# A nanobody interface on a YgjP-like metallopeptidase domain

The target was a bacterial YgjP-like metallopeptidase domain-containing protein. The site was a mostly helical surface bordered by loops and a short stretch of strand.

Target sequence: MSNKEFKDRVLSWAKIINVNPKEIQIRKMKRKWASCSSNGRLSFNEELLCQSLEFIDYVIVHELLHLRYPTHNKMFKLMLDIYLKEAEKIK

Starting nanobody: QVQLQESGGGLVQAGGSLRLSCAASGSNFRDEDVGWYRQAPGKQREFVAISYVFSSLYAGSVKGRFTISRDNAKNTVYLQMNSLEPEDTAVYYCNVLEGGEGYWGQGTQVTVSA

Predicted structure:
Amino acid sequence: MSNKEFKDRVLSWAKIINVNPKEIQIRKMKRKWASCSSNGRLSFNEELLCQSLEFIDYVIVHELLHLRYPTHNKMFKLMLDIYLKEAEKIK
Amino acid sequence: QVQLQESGGGLVQAGGSLRLSCAASGSNFRDEDVGWYRQAPGKQREFVAISYVFSSLYAGSVKGRFTISRDNAKNTVYLQMNSLEPEDTAVYYCNVLEGGEGYWGQGTQVTVSA
């Protein structure tokens, strides 16, 4: 998947979830697949772009949800499951 | 700092089974999404399976053969690998999604002979 295709996919999910990331970065990360800064910047490991679509979508939705739910509380976990099940239906 | 220790790898014939363990020490990783990844010689590290609260996600190549499970009381995640194939030969790593305080572990070697 190209950088442009990946960023477009992030923005598509952002519209579905109704959040607005301030910035989307793709960069080399040694320990993480992704991170979300307090000011709304999402960073993604460049290694993610060659993974399966199922894992890519999982990581994207996980990080976008941090724009609304900063911790892995009950609501974060519930919404993660709901959106990932929605992705399975769209396939 | 979270330290992750993989174990349970070994040499097995095709069609065999292994169970890998990922034990965490230090911080409690109970609320973290813990996954398994693998790297074969000359290939990029690839996703295998991840466990989150209500579900599990598997790479297509391992669906139906591998099962991830979690024991929060022991801070341990398991990967049950059944019907192993030579293409499953790799070093297997466990990690949290967002990288916590630890690093990729040493991994555990799984070798599947024909």
């Amino acid at each position: 998947m190209s950088n442009k295709e990946f960023k477009d996919r992030v923005l598509s999910w952002a519209k579905i979830i109704n959040v607005n990331p301030k910035e989307i970065q793709i960069r080399k990360m040694k320990r993480k697949w992704a991170s979300c800064s307090s000011n709304g910047r999402l960073s993604f490991n460049e290694e993610l772009l060659c993974q399966s679509l199922e894992f890519i979508d999982y990581v994207i939705v996980h990080e976008l949800l941090h724009l609304r739910y900063p911790t892995h509380n009950k609501m974060f976990k519930l919404m993660l499951d709901i959106y990932l099940k929605e992705a399975e239906k769209i396939k | 700092q979270v330290q992750l220790q993989e174990s349970g790898g070994g040499l097995v014939q095709a069609g065999g089974s292994l169970r890998l363990s990922c034990a965490a020490s230090g911080s409690n990783f109970r609320d973290e999404d813990v996954g398994w990844y693998r790297q074969a010689p000359g290939k990029q590290r690839e996703f295998v399976a991840i466990s989150y609260v209500f579900s599990s996600l598997y790479a297509g190549s391992v669906k139906g053969r591998f099962t991830i499970s979690r024991d929060n009381a022991k801070n341990t995640v398991y990967l049950q690998m059944n019907s192993l194939e030579p293409e499953d030969t790799a070093v297997y790593y466990c990690n949290v999604l967002e990288g916590g305080e630890g690093y990729w572990g040493q991994g555990t070697q799984v070798t599947v002979s024909a």

Every structure and every verdict on binding came from computation, with nothing measured. Numbering runs sequentially along each chain, without an antibody scheme. Mutated residues belong to the nanobody and their contact partners to the target. Each trial was compared with the reference, the best design up to that point.

## CDR2 and the helical face

Trial 1 put tyrosine in place of Phe54, which lay against Asp81, and glycine in place of Tyr103, which rested on Arg31. The pair was computed to be favorable and became the reference. Tyr54 had no stable partner and Gly103 only grazed Arg31, so the contacts did not explain the gain.

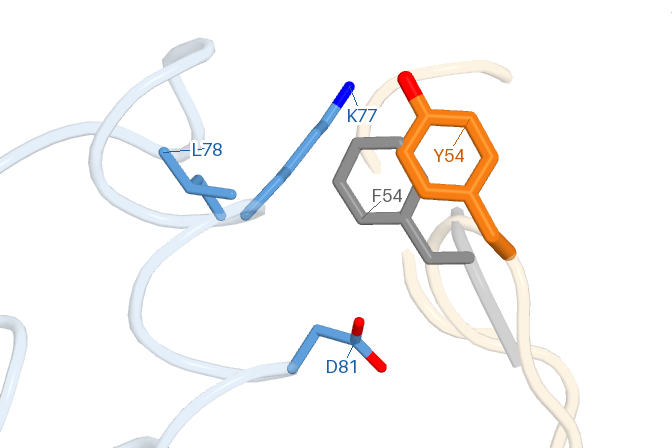
Tyrosine in place of Phe54 near target Lys77, Leu78 and Asp81, with the old side chain gray, the new one orange and target residues blue. Only one of the repeated predictions is pictured each time, with dashes for its possible hydrogen bonds; the text counts only contacts that most of the models share.

Trial 2 tried threonine in place of Ile50 and tyrosine in place of Leu57. Both old residues touched Tyr58, and Leu57 also met Glu54. The prediction was deleterious. Both replacements still touched Tyr58, and Tyr57 reached Leu84 and hydrogen-bonded to Asp81. However, binder Asp33 and Tyr52 stopped packing on Tyr58, which may have outweighed those additions.

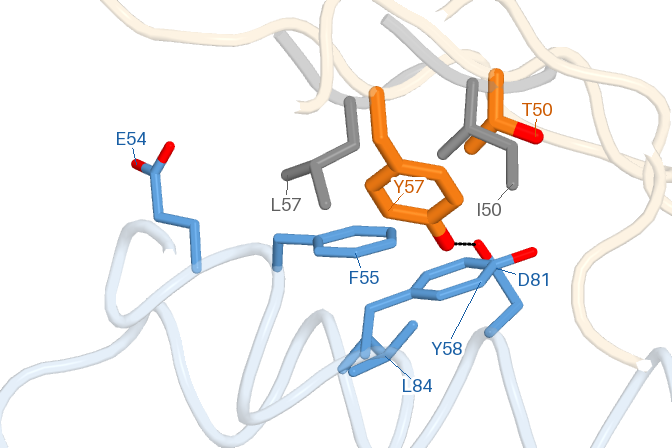
Threonine at 50 and tyrosine at 57, with target Glu54, Tyr58, Asp81 and Leu84.

## CDR1, CDR3 and the histidine patch

Trial 3 placed phenylalanine at Asp33, which packed against and hydrogen-bonded to Tyr58, and leucine at Glu98, which lay against His62 and Glu63 and bonded to His66 and His72. This was computed to be unfavorable. Phe33 found His62, His72, Phe76, Lys77 and Leu80, but Leu98 held nothing steadily. The added packing apparently could not replace the lost hydrogen bonds.

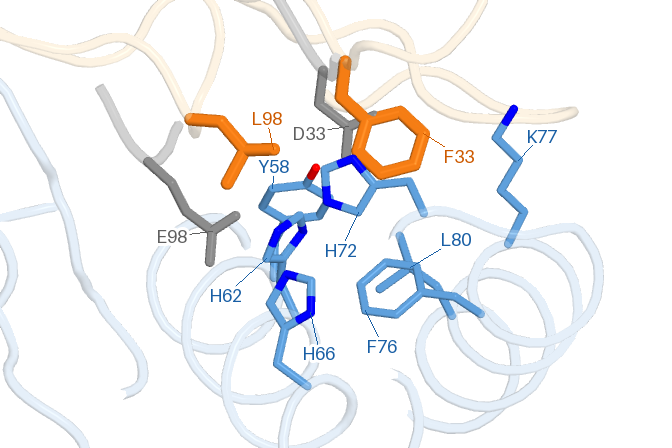
Phenylalanine at 33 and leucine at 98, with target Tyr58, His62, His66 and His72.

In trial 4, arginine replaced Asp33, the Tyr58 partner, and phenylalanine replaced Leu97. That leucine sat among Trp33, Phe55, Tyr58, Val59 and His62, with a backbone hydrogen bond to Trp33. The combination was predicted to be strongly deleterious. Arg33 bonded to Tyr58, His62 and His72, but Phe97 lost Phe55 and the backbone bond. Two larger side chains may have crowded the patch.

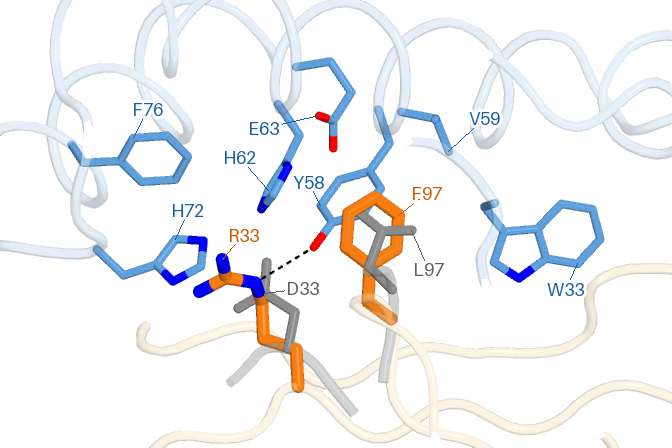
Arginine at 33 and phenylalanine at 97, with target Trp33, Tyr58, His62 and His72.

Trial 5 changed two neighbors of target Tyr58, with glycine in place of Asp33 and tyrosine in place of Ile50. The computed result was highly unfavorable. Tyr50 packed on and bonded to Tyr58, while Gly33 made no lasting contact and binder Asp31 lost its backbone bond to His72. Glycine may have loosened CDR1.

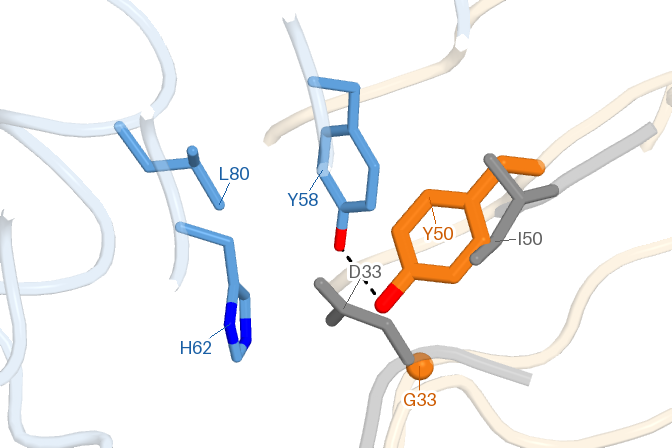
Glycine at 33 and tyrosine at 50, with target Tyr58, His62 and Leu80.

Trial 6 combined glutamate in place of Leu57, beside Glu54 and Tyr58, with phenylalanine in place of Leu97, in the pocket by Trp33. These were predicted to be deleterious. Phe97 kept the packing but not the backbone bond. Glu57 gave up its packing and approached Glu88, where like charges probably repelled.

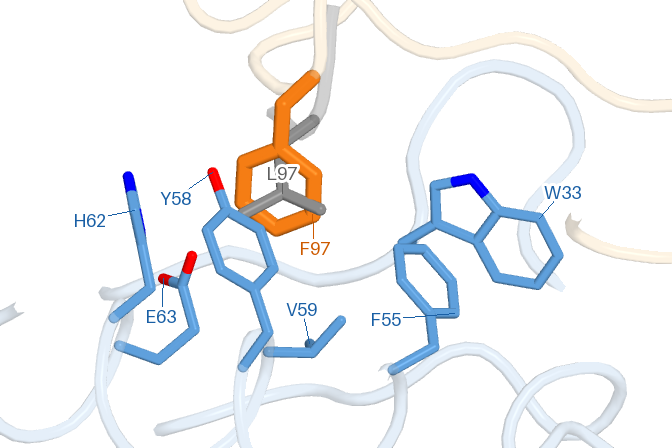
Phenylalanine in place of Leu97, with target Trp33, Phe55, Tyr58, Val59 and His62.

Trial 7 introduced tryptophan in place of Asp33 and threonine in place of Ile50, both contacts of Tyr58. The predicted effect was neutral, and the reference stayed. Thr50 remained on Tyr58, while the new tryptophan spread over His62, His72, Lys77 and Leu80. Its broad ring perhaps compensated for the aspartate's hydrogen bond.

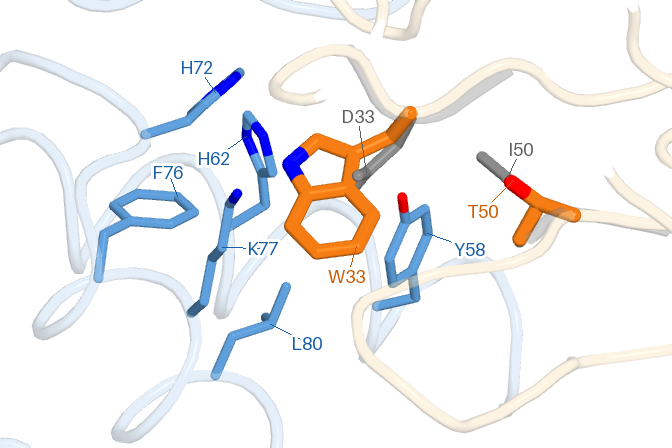
Tryptophan at 33 and threonine at 50, with target Tyr58, His62, His72 and Leu80.

For trial 8, valine replaced Asp33, next to Tyr58, and phenylalanine again replaced Leu97, next to Trp33. Together they were computed to be unfavorable. Val33 only brushed Tyr58, His62 and His72, and Phe97 lacked Phe55 and the backbone bond. Either loss could have mattered, since Phe97 was never tried alone.

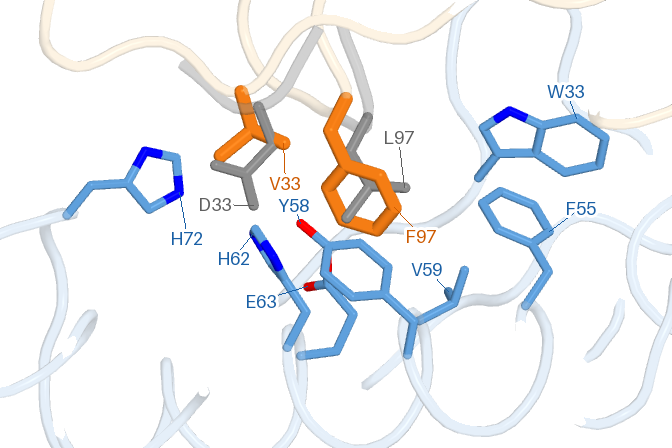
Valine at 33 and phenylalanine at 97, with target Trp33, Phe55, Tyr58 and His62.

Trial 9 put isoleucine in place of Leu97, in its pocket, and restored tyrosine in place of Gly103, which grazed Arg31. The prediction was neutral, so neither was kept. Ile97 preserved the leucine's contacts and added a backbone bond to Ala34, while Tyr103 rested on Arg31 again. The pocket seemed to accept either aliphatic shape.

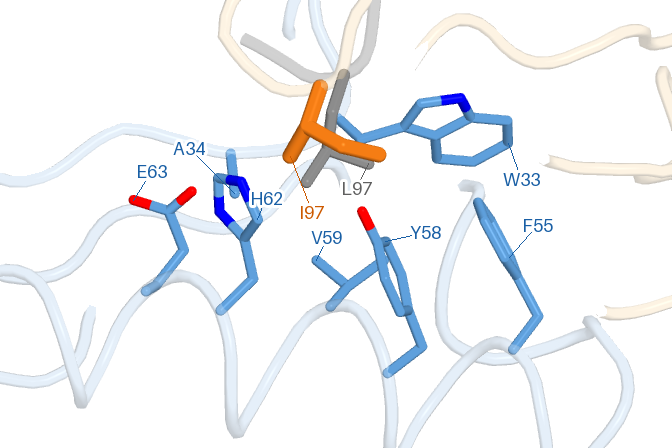
Isoleucine in place of Leu97, with target Trp33, Ala34, Phe55 and Tyr58.

## Around target Glu63 and His72

Trial 10 used isoleucine in place of Asp31, which had a salt bridge to Lys77 and a backbone bond to His72, and tyrosine in place of Leu97, the pocket residue. The pair was predicted to be beneficial and was carried forward. Ile31 had no steady partner. Tyr97 lost Phe55 and the backbone bond but hydrogen-bonded to Glu63, and binder Arg45 gained a salt bridge to Glu47. The hydroxyl, which phenylalanine lacks, plausibly helped, although neither mutation was isolated.

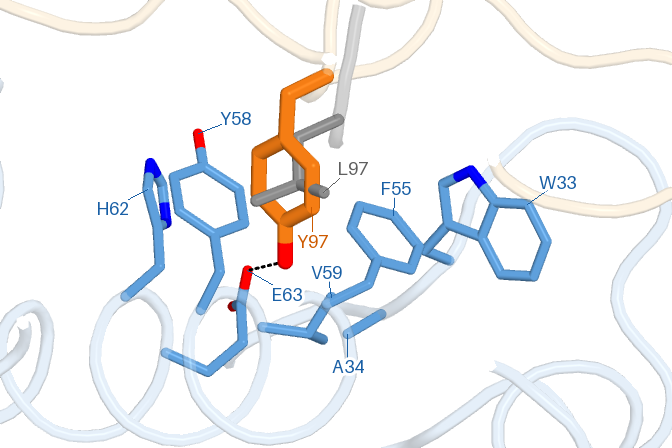
Tyrosine in place of Leu97, with target Trp33, Tyr58, Val59, His62 and Glu63.

Trial 11 put proline in place of Glu32, which skimmed His72 and Lys77, and glycine in place of Glu98, now bonded to His62 and His72. The computation was unfavorable. Neither new residue engaged the target steadily, and losing the histidine bonds was a likely cost.

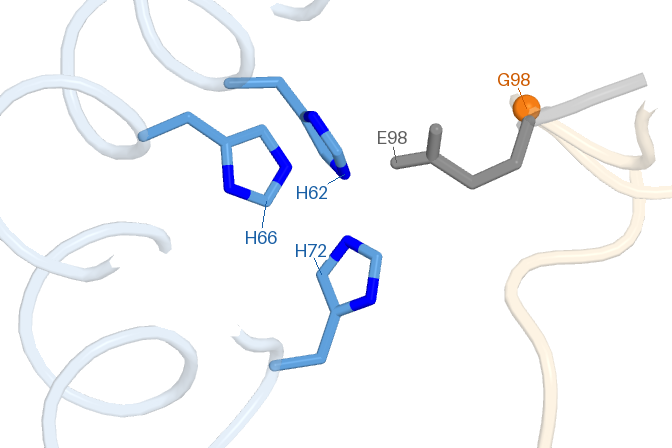
Glycine in place of Glu98, with target His62, His66 and His72.

## The helix bearing target Lys77 and Asp81

In trial 12, proline replaced Val53, on Lys77, and isoleucine replaced Leu57, on Tyr58. This was computed to be favorable and became the reference. Pro53 kept Lys77, and Ile57 touched Glu54, Tyr58 and Leu84. Binder Tyr52 gained packing and a hydrogen bond with Asp81, and Tyr54 reached Lys77. The two more constrained residues may have seated CDR2 better.

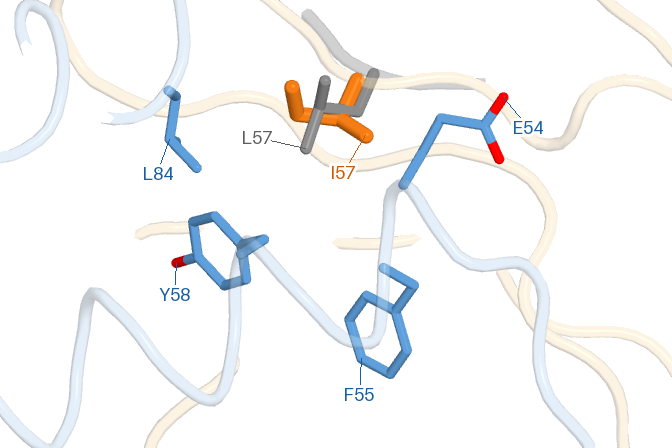
Isoleucine in place of Leu57, with target Glu54, Tyr58 and Leu84.

Trial 13 tried threonine in place of Asp33, still bonded to Tyr58, and isoleucine in place of Tyr54, which now covered Lys77, Leu78 and Asp81. A strongly deleterious effect was predicted. Thr33 scarcely reached Tyr58 and Ile54 lost Leu78, suggesting that both branched side chains fell short.

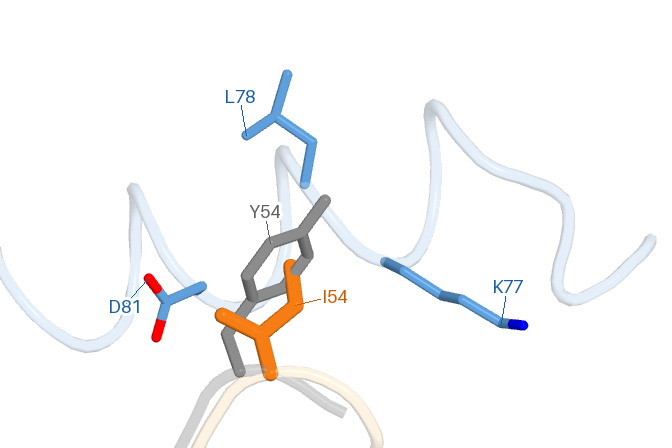
Isoleucine in place of Tyr54, with target Lys77, Leu78 and Asp81.

Trial 14 placed lysine at Tyr54, on that same helix, and asparagine at Glu98, the partner of His62 and His72. The result was computed to be unfavorable. Lys54 touched only Asp81, without a salt bridge. Asn98 turned to Lys32 and the backbone of Trp33 and Ala34, while framework Tyr37 and Trp104 lost interactions with Trp33. The new bonds seemed a poor trade.

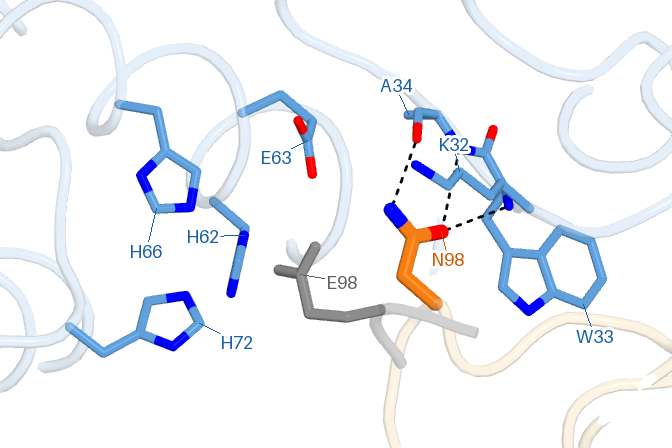
Asparagine in place of Glu98, with target Trp33, Ala34, His62 and His72.

## Target Tyr58 and the adjoining pocket

Trial 15 put methionine in place of Asp33, against Tyr58, and arginine in place of Ala59, at the fringe near Ser52. The pair was predicted to be severely deleterious. The complex could not be modelled reliably, so no contacts could explain why.

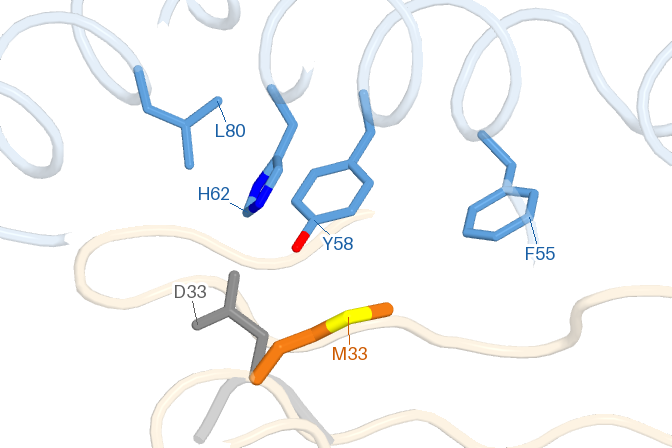
Methionine in place of Asp33, overlaid on the earlier design's pose, with target Tyr58, His62 and Leu80.

Trial 16 restored leucine in place of Ile57, which touched Glu54, Tyr58 and Leu84. It also put aspartate in place of Tyr97, which packed on Trp33, Tyr58, Val59 and His62 and bonded to Glu63. This was computed to be very unfavorable. Leu57 lost Leu84, and binder Tyr52 lost Asp81. Asp97 held only His62, probably leaving the pocket underfilled while repelling nearby Glu63.

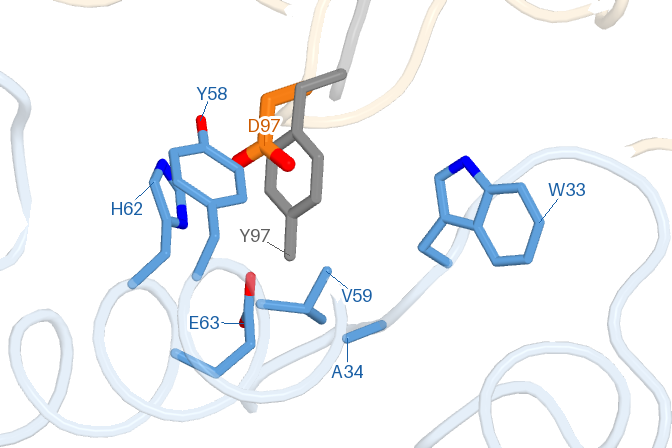
Aspartate in place of Tyr97, with target Trp33, Tyr58, His62 and Glu63.

Trial 17 paired tyrosine in place of Val34, which had no steady target contact, with glutamate in place of Tyr97, the Glu63 partner. The prediction was strongly deleterious. Tyr34 found no partner either, and Glu97 merely brushed His62 and His72. An acid again seemed ill suited to this largely hydrophobic pocket, though Tyr34 might also have disturbed the nanobody's fold.

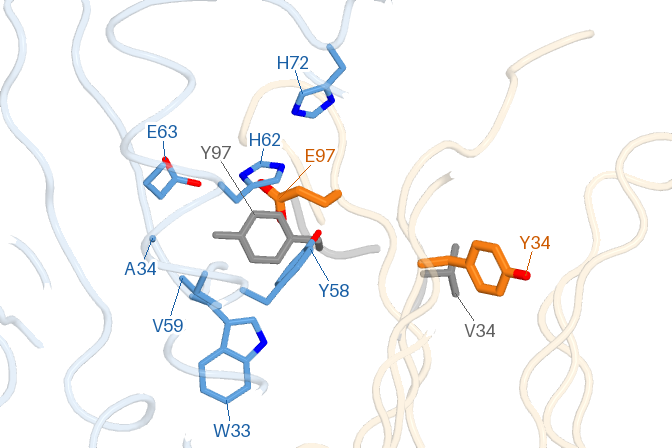
Tyrosine at 34 and glutamate at 97, with target Trp33, Tyr58, His62 and Glu63.

## What the target wanted

The best design came from trial 12 and carried Ile31, Pro53, Tyr54, Ile57, Tyr97 and Gly103. It was predicted to be far more favorable than the start, with a confidently modelled interface.

Final nanobody: QVQLQESGGGLVQAGGSLRLSCAASGSNFRIEDVGWYRQAPGKQREFVAISYPYSSIYAGSVKGRFTISRDNAKNTVYLQMNSLEPEDTAVYYCNVYEGGEGGWGQGTQVTVSA

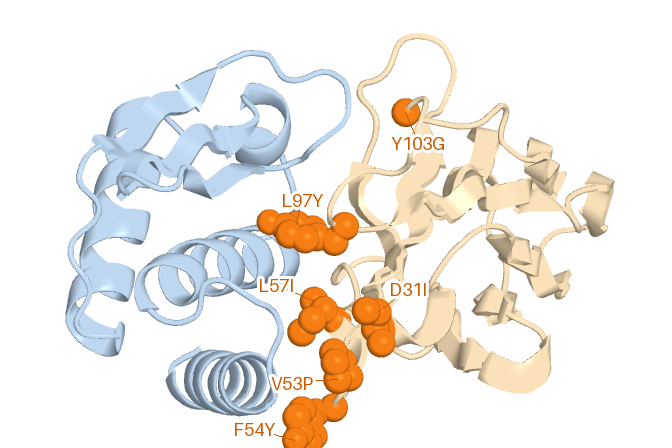
The final complex, with the target pale blue, the binder pale orange and side chains that differ from the start as orange spheres.

The predictions favored surrounding target Tyr58 with binder Asp33, Ile50, Tyr52, Ile57 and Tyr97. At binder position 97 they favored a hydrophobic side chain, best of all a tyrosine reaching target Glu63. At 98 they favored glutamate bonded to the histidines. In CDR2, Pro53, aromatic residues at 52 and 54, and an aliphatic residue at 57 suited the surface from target Lys77 to Leu84. Framework Tyr37, Arg45, Phe47 and Trp104, never varied, held the side around target Trp33, Glu47, Gln51 and Phe55.

Because mutations came in pairs, single-position preferences remained inferences. The predictions argued against acids at binder 57 or 97, against giving up Glu98 or the ring at 54, and against replacing Asp33, where only tryptophan appeared in a design that broke even.